Target, a DUF222 domain-containing protein from Actinomycetes: MTASGPIAVDLDEGERALLRAGLLDWGGPARPTDALAVAMGFSDAARLSQEARALWQEIERTGSLTAQDWRRVMLAVEIVFVSDVVGSGLDWRFTSGISDTQTIETLRGLQRKLPRWRASVQFTLDNDGRVTDLDPNRPRA

Starting antibody Fv, numbered sequentially along each chain: VH: QVQLQQPGAEVVKPGASVRLSCKASGYTFTNYAMNWVKQRPGQGLEWIGNIYPGDGETNHNEKFKSKATLTADTSSSTAYMQLSSLTSDDSAVYYCARVDYLDPDKIYWGQGTTLTVSS VL: DVQMTQSPASLSVSVGETVTITCRASENIGYSVAWYQQKQGKSPQLLVYAADFLAAGVPSRFSGSGSGTQYSLKINSLQSEDFGSYYCQHQGRTRWTFGSGTKLEIK

Computed backbone of the complex, before any changes:
């Protein structure tokens, strides 16, 4: 049987705080373009904001998401922490209340708790640079 | 347990300066931004600015940039706000406040210091 | 740099009534809004964060809504302990901005 059901992760308090800060930031300080949201596995920027909030609520409720949803969560948190261009970047410690040093240590711990993903997504760009051939819900190979 | 301790009252004369303190305990002081908020009697809340004690970086509401100087002493876990050139408009309650990243439902507030600027 | 325009400035209402308080942001701030209640002589208490997430221990008669530039706090079936002042707040990247407040008084 292919393992496609929810994956439970035993999250400590710091990991929960990191996931909350990183996911809710996309509904506020972080402002993605539609193209970035699609590359991150969401339909558009509005859906990224809404679904990031819903993913945090599910993590809080069950600690369990599908592998694909964990991938979207981790991309969202990683990008918003690291990128000063599209995320919080240099402002992270004010936006999240978490120091950069604590964040990277916690993030590494969390990454070790999750399946190691391999890039298997294919995509095509149109003339405007938009992804036109990506199915974010496609199961991993 | 997180506590933010502020003196209850300060009385000062117009034209003077005052340094208000906020002593933190129950957490790692250098890991969290400390915010300062003003409230005049019968008036609303105004954000003054914040400081990140870990590196000393500050942000200010532009209205208060020349009025308030924010500092932190990491050895005593104490945030300070110095208010200069005091006028009656500076008479207010001043709060320090800190967000709890472990529980986003909570902002820890000091009790506030009532500053009276009086001749 | 974001401005929060809160209304009304005051309300005189009776126990059991439903109240809506609004805030308008000067620019799109997404869901980055909190709501506070302040009793006289006390520090503010968080009611709502991220526009519509109810803080722990807050009664379900309180609800937040909105996104973009328009936000509301609704109090269904007012109780005597709900009188006081209410503030919206934008939680920006490095800065906070409070609305001017709404004083909720017994009619």
């Amino acid at each position: 049987m292919t393992a496609s059901g929810p994956i439970a992760v035993d999250l400590d308090e710091g990991e929960r705080a990191l996931l909350r800060a990183g996911l809710l930031d996309w509904g506020g300080p972080a402002r993605p373009t539609d193209a970035l949201a699609v590359a991150m596995g969401f339909s558009d920027a509005a859906r990224l904001s809404q679904e990031a909030r819903a993913l945090w609520q599910e993590i809080e409720r069950t600690g369990s998401l599908t592998a694909q949803d964990w991938r979207r969560v981790m991309l969202a948190v990683e990008i918003v922490f690291v990128s000063d261009v599209v995320g919080s970047g240099l402002d992270w410690r004010f936006t999240s209340g978490i120091s950069d040093t604590q964040t990277i240590e916690t993030l590494r711990g969390l990454q070790r708790k999750l399946p190691r993903w391999r890039a298997s997504v294919q995509f095509t760009l149109d003339n405007d640079g938009r992804v036109t051939d990506l199915d974010p819900n496609r199961p991993r190979a | 347990q997180v506590q933010l301790q502020q003196p209850g009252a300060e009385v000062v004369k117009p034209g003077a300066s005052v340094r208000l303190s906020c002593k933190a305990s129950g957490y790692t002081f250098t890991n969290y931004a400390m915010n300062w908020v003003k409230q005049r009697p019968g008036q609303g809340l105004e954000w003054i600015g914040n400081i990140y004690p870990g590196d000393g970086e500050t942000n200010h509401n532009e209205k208060f940039k020349s009025k308030a100087t924010l500092t932190a002493d990491t050895s005593s876990s104490t945030a300070y706000m110095q208010l200069s050139s005091l006028t009656s408009d500076d008479s207010a309650v001043y709060y320090c406040a800190r967000v709890d990243y472990l529980d986003p439902d909570k902002i820890y507030w000091g009790q506030g210091t009532t500053l009276t600027v009086s001749s | 740099d974001v401005q929060m325009t809160q209304s009304p400035a005051s309300l005189s209402v009776s126990v059991g009534e439903t109240v809506t308080i609004t805030c308008r942001a000067s620019e799109n701030i997404g869901y980055s809004v909190a709501w506070y209640q302040q009793k006289q002589g006390k520090s503010p208490q968080l009611l709502v964060y991220a526009a519509d997430f109810l803080a722990a221990g807050v009664p379900s008669r309180f609800s937040g809504s909105g996104s973009g530039t328009q936000y509301s706090l609704k109090i269904n079936s007012l109780q005597s302990e709900d009188f006081g002042s209410y503030y919206c707040q934008h939680q920006g990247r490095t800065r906070w901005t409070f609305g001017s407040g709404t004083k909720l008084e017994i009619k």

All structures and binding changes here come from computational prediction, not measurement.

## Trial 1

Problem: Rate heavy-chain Y to V at position 52 as positive, negative or null for predicted affinity.

Solution: Strongly negative, most likely, so the parent stays. The CDR-H2 tyrosine rests against target R93 and F94. Valine reaches both too, but probably covers them less well than a broad aromatic ring does.

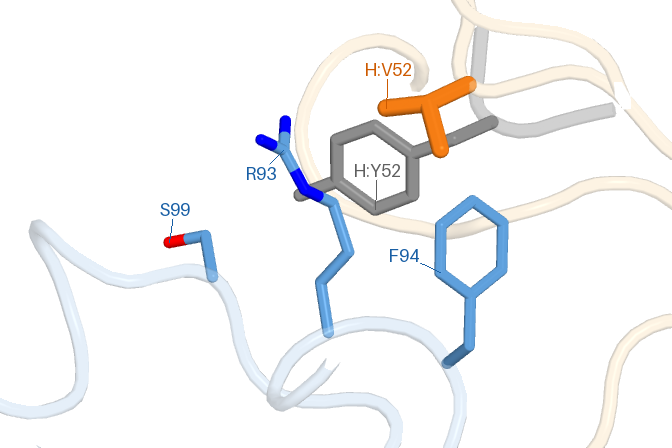
Heavy-chain Y to V at position 52 beside target R93, F94 and S99, with the old side chain gray, the new one orange and target residues blue. These views use one predicted model apiece and draw its polar contacts as dashes; the text follows the consensus of the predictions, so the two can differ.

## Trial 2

Problem: Is heavy-chain L to V at position 102 likely to hurt the interaction?

Solution: Yes, it is predicted to hurt, and is dropped. In CDR-H3, leucine touches target E13, whereas valine lies against target R20, A21, L24 and S96. The loop appears to sit differently, but these broader contacts do not explain the loss.

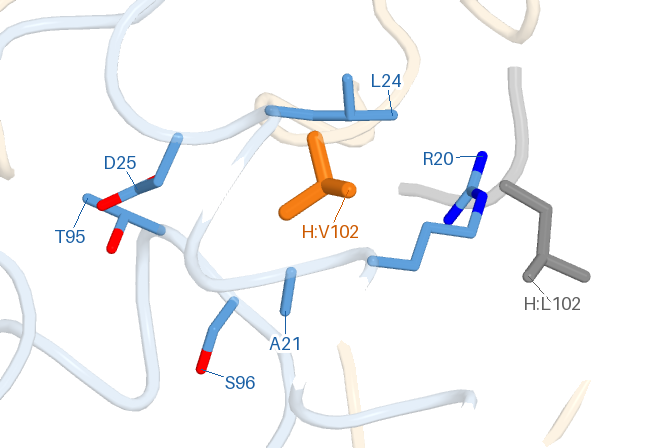
Heavy-chain L to V at position 102 near target R20, A21, L24, D25, T95 and S96, with the old binder overlaid on the new pose.

## Trial 3

Problem: How is binding affected by heavy-chain D to N at position 103?

Solution: Positively, in the prediction, and this becomes the parent. Both versions of this CDR-H3 residue only graze target R20. Heavy-chain Y32 now meets target G97, and heavy-chain Y101 trades target I98 for S96. Removing the charge may let the loop settle differently.

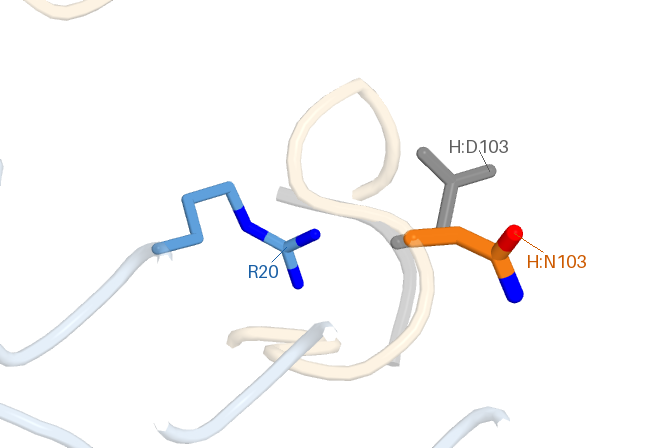
Heavy-chain D to N at position 103 beside target R20.

## Trial 4

Problem: Does heavy-chain Y to F at position 101 leave the target bound more firmly than the parent does?

Solution: No, about as firmly by prediction, so the parent stays. The CDR-H3 tyrosine lies against target S96 and G97, and its backbone hydrogen-bonds to target R20. Phenylalanine makes no lasting contact, suggesting that those interactions are dispensable or compensated for.

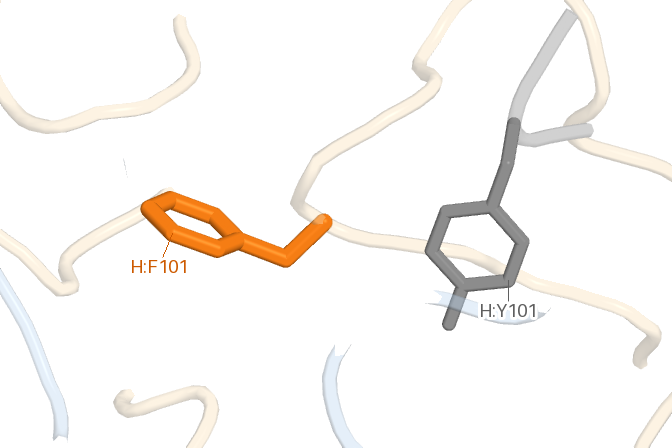
Heavy-chain Y to F at position 101, with the old binder overlaid on the new pose and no target residue near enough to draw.

## Trial 5

Problem: Is light-chain Y to S at position 31 positive, negative or null for affinity?

Solution: Strongly negative, most likely, and it is discarded. The CDR-L1 tyrosine lies against target G27, S49 and R53, with a hydrogen bond between its backbone and that of G27. With serine, the complex cannot be modelled reliably. Such a short side chain probably leaves this patch unfilled.

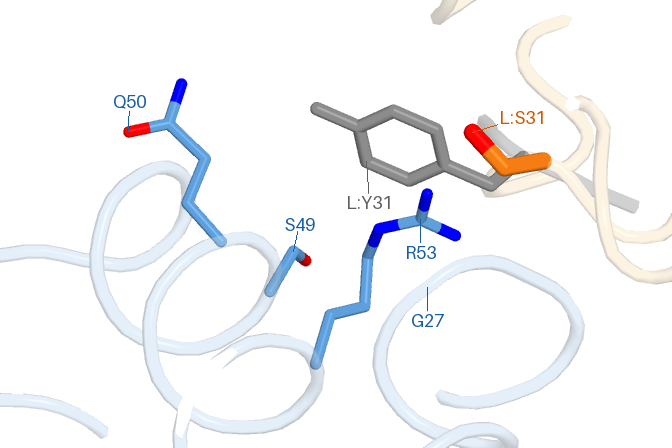
Light-chain Y to S at position 31 near target G27, S49, Q50 and R53, with the variant overlaid on the earlier pose.

## Trial 6

Problem: Would heavy-chain D to F at position 55 harm the interaction?

Solution: Yes, the predicted harm is large, and the parent stays. The CDR-H2 aspartate forms a salt bridge with target R93. Phenylalanine gives no trustworthy binding pose, plausibly because a bulky, uncharged ring cannot replace that pairing.

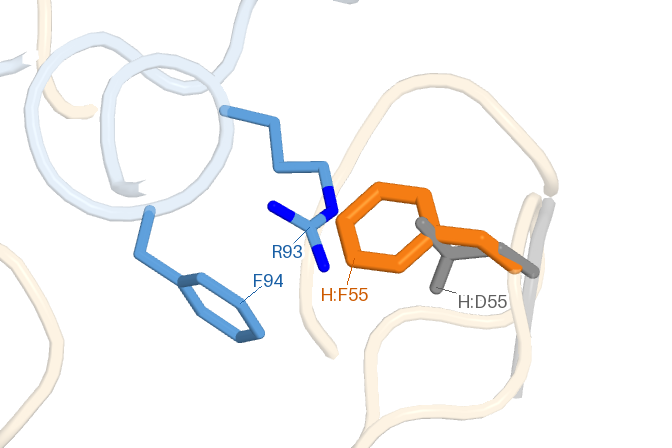
Heavy-chain D to F at position 55 near target R93 and F94, with the variant overlaid on the earlier pose.

## Trial 7

Problem: How does binding respond to heavy-chain N to S at position 50 with light-chain I to F at position 29?

Solution: Negatively, as modelled, so neither is kept. The CDR-H2 asparagine rests against target F94, which the shorter serine only brushes. The CDR-L1 residue skims target G27 and G28 either way. Looser contact with F94 could matter, but hydrogen bonds also shift elsewhere, and neither mutation is tested alone.

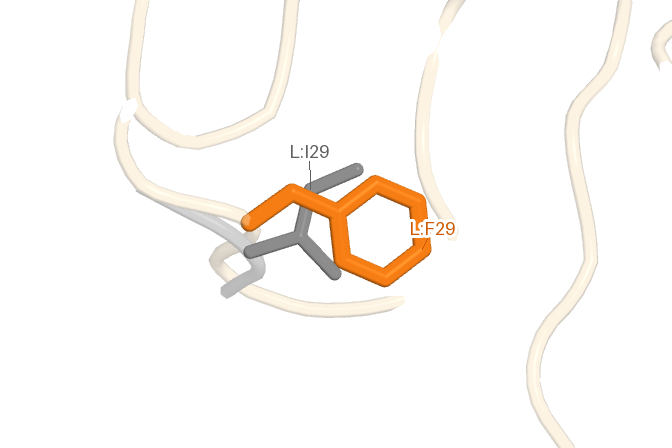
Light-chain I to F at position 29, with no target residue near enough to draw.

## Trial 8

Problem: Is the target held more firmly with heavy-chain Y to H at position 32 and light-chain R to V at position 95?

Solution: Yes, more firmly in the prediction, and the pair joins the parent. In CDR-H1, histidine meets target G97 as tyrosine does. The CDR-L3 position has no stable contact before or after. CDR-H3 rearranges, bringing heavy-chain L102 against target L24 and heavy-chain D100 against target G97. The benefit may be indirect and cannot be assigned to either mutation.

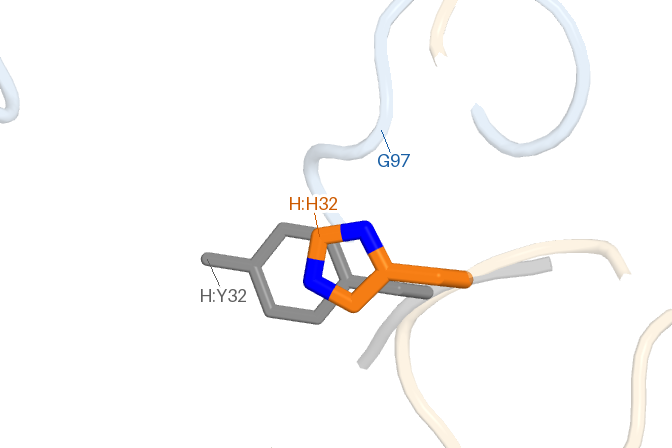
Heavy-chain Y to H at position 32 beside target G97.

## Trial 9

Problem: Rate heavy-chain D to A at position 100 for predicted affinity.

Solution: Positive, most likely, and it is carried forward. The CDR-H3 aspartate presses against target G97, while alanine sits lightly beside target F94, T95, S96 and G97. Light-chain Y49 also gains contact with target L24. The stretch from F94 to G97 offers no positive charge, so a small nonpolar residue may suit it better than an acid.

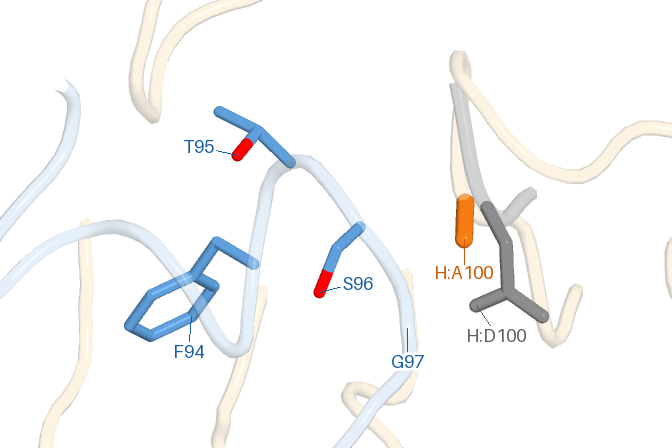
Heavy-chain D to A at position 100 beside target F94, T95, S96 and G97.

## Trial 10

Problem: Is heavy-chain D to E at position 55 with light-chain F to I at position 53 likely to hurt binding?

Solution: Yes, severely by prediction, and both are dropped. Glutamate preserves the salt bridge to target R93. In CDR-L2, phenylalanine spans target L24, R53, W56 and Q57, but isoleucine reaches only W56. Heavy-chain A33 and N50 also lose target F94. The missing ring is a plausible cause, though the longer acid could also displace the heavy chain.

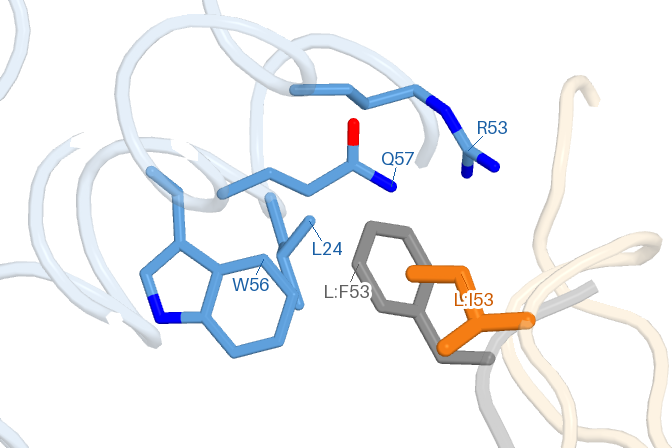
Light-chain F to I at position 53 near target L24, R53, W56 and Q57.

## Trial 11

Problem: How is binding affected by heavy-chain N to L at position 50 with light-chain G to R at position 92?

Solution: Predicted binding hardly changes, so the parent stays. Leucine, similar in size to asparagine, keeps the contact with target F94. In CDR-L3, glycine grazes target T95, while arginine finds no consistent partner. Size may count for more than polarity at heavy-chain position 50, although the mutations could offset each other.

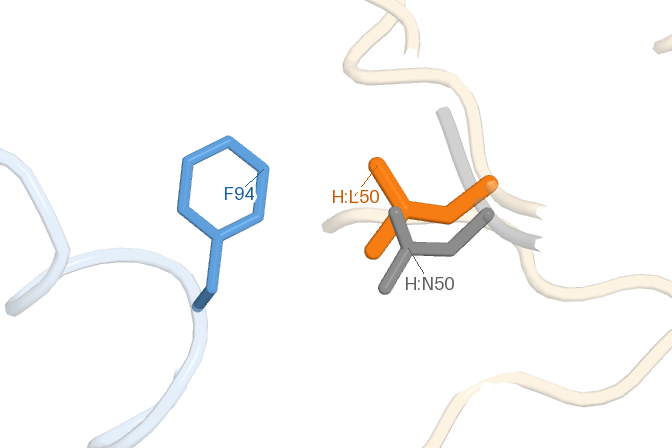
Heavy-chain N to L at position 50 beside target F94.

## Trial 12

Problem: Does light-chain Y to R at position 31 grip the target more firmly than the parent?

Solution: No, less firmly as modelled, and it is not kept. The tyrosine's contacts with target G27 and R53 disappear, including the backbone hydrogen bond. Arginine instead places its positive charge near target R53, which probably repels it.

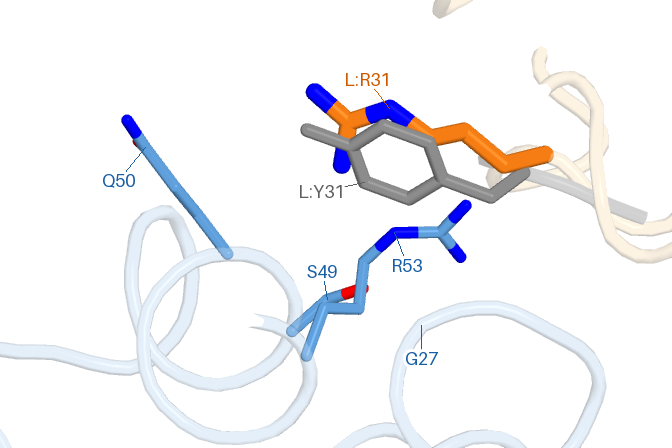
Light-chain Y to R at position 31 near target G27, S49, Q50 and R53.

## Trial 13

Problem: Is light-chain D to Q at position 52 positive, negative or null for affinity?

Solution: Negative, most likely, so the aspartate stays. This CDR-L2 residue forms a salt bridge with target R53. Glutamine still touches and hydrogen-bonds to that arginine, but a neutral amide apparently cannot match the charged pair.

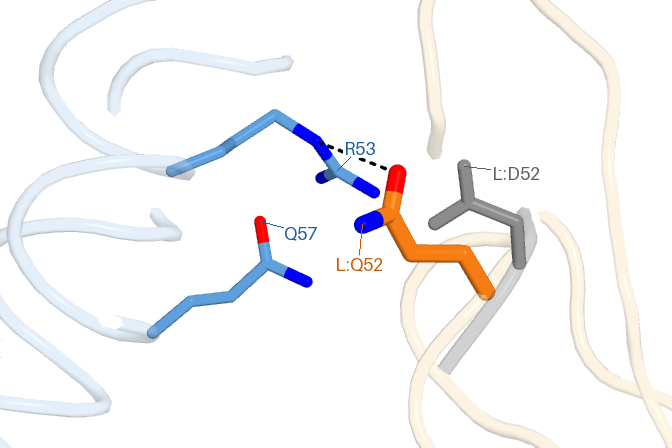
Light-chain D to Q at position 52 near target R53 and Q57.

## Trial 14

Problem: Would light-chain Y to E at position 31 hurt the interaction?

Solution: No, predicted binding stays about the same, and the parent is retained. Glutamate keeps the tyrosine's contacts with target G27 and R53, including the backbone hydrogen bond, and adds a hydrogen bond to target S49. A ring therefore seems optional, given enough reach and a charge compatible with R53.

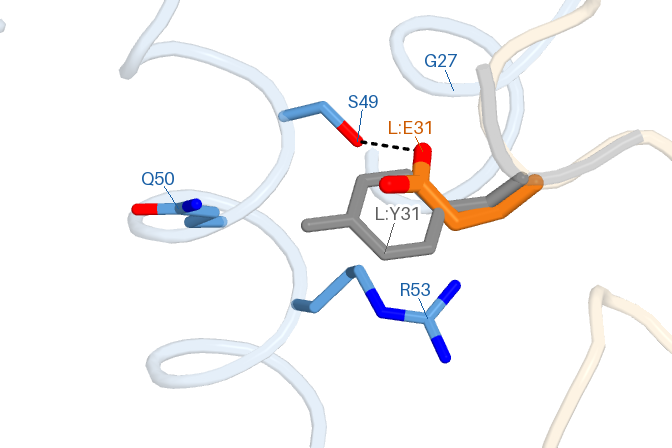
Light-chain Y to E at position 31 near target G27, S49, Q50 and R53.

## Trial 15

Problem: How does binding respond to heavy-chain A to S at position 100 with heavy-chain Y to R at position 101?

Solution: Negatively, in the prediction, so both are discarded. Serine replaces alanine's light contacts with a hydrogen bond to the backbone of target S96. Tyrosine skims target T95, and arginine skims both F94 and T95. Meanwhile heavy-chain L102 loses its backbone hydrogen bond to target T95. Either mutation may disturb the loop enough to outweigh the new bond.

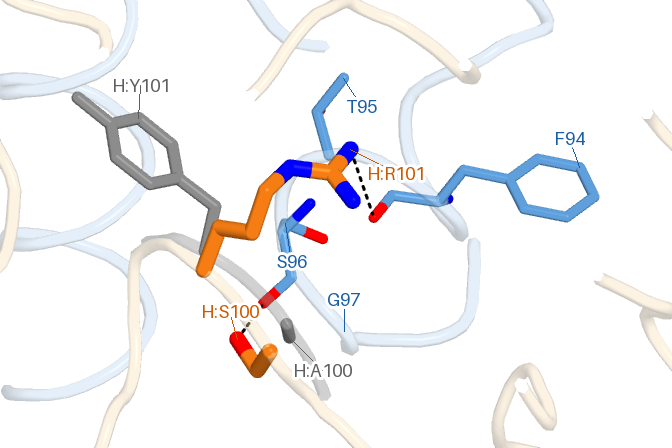
Heavy-chain A to S at position 100 and Y to R at position 101 near target F94, T95, S96 and G97.

## Trial 16

Problem: Is the target bound more firmly with heavy-chain L to E at position 102 and light-chain Y to W at position 31?

Solution: No, far less firmly by prediction, and the parent stays. Leucine now nestles against target A21, L24, D25 and T95, with its backbone hydrogen-bonded to target R20 and T95. Glutamate gives all this up and merely brushes target A17. Tryptophan retains the tyrosine's contacts and adds target L24 and S49. An acid in a partly hydrophobic site beside D25 is the likelier culprit, though the pair leaves that unproven.

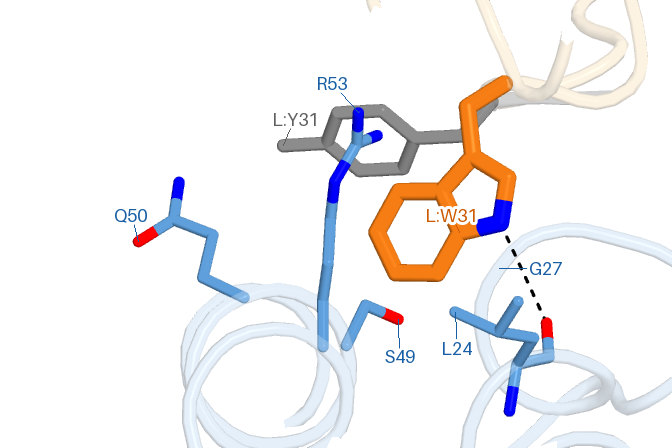
Light-chain Y to W at position 31 near target L24, G27, S49, Q50 and R53.

## What the target wants

The best design comes from trial 9 and is predicted to bind far better than the start. It carries heavy-chain Y to H at position 32, D to A at position 100 and D to N at position 103, plus light-chain R to V at position 95.

Its sequence: VH: QVQLQQPGAEVVKPGASVRLSCKASGYTFTNHAMNWVKQRPGQGLEWIGNIYPGDGETNHNEKFKSKATLTADTSSSTAYMQLSSLTSDDSAVYYCARVAYLNPDKIYWGQGTTLTVSS VL: DVQMTQSPASLSVSVGETVTITCRASENIGYSVAWYQQKQGKSPQLLVYAADFLAAGVPSRFSGSGSGTQYSLKINSLQSEDFGSYYCQHQGRTVWTFGSGTKLEIK

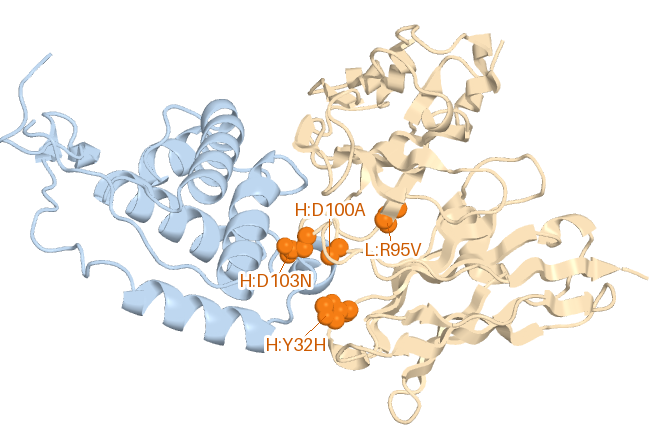
The final complex, with the target pale blue, the binder pale orange and side chains that differ from the start as orange spheres.

Around target R93 and F94, the predictions favor an aromatic ring at heavy-chain position 52, aspartate at 55 and a medium-sized side chain at 50. Heavy-chain E57 also pairs with target R93, and light-chain R93 forms salt bridges with target D84 and D91, though neither binder residue is varied.

Around target R53, they favor aspartate at light-chain position 52, probably phenylalanine at 53, and tyrosine or glutamate at 31. In CDR-H3, they favor alanine at 100, leucine at 102 against target A21 and L24, and asparagine at 103, which in the final model hydrogen-bonds to target R20 and S96.

The predictions argue against shrinking the side chains at heavy-chain 52 and 102 or light-chain 31, removing the acids that pair with target R93 and R53, and placing a positive charge beside target R53. An added contact or hydrogen bond does not by itself mean better predicted binding.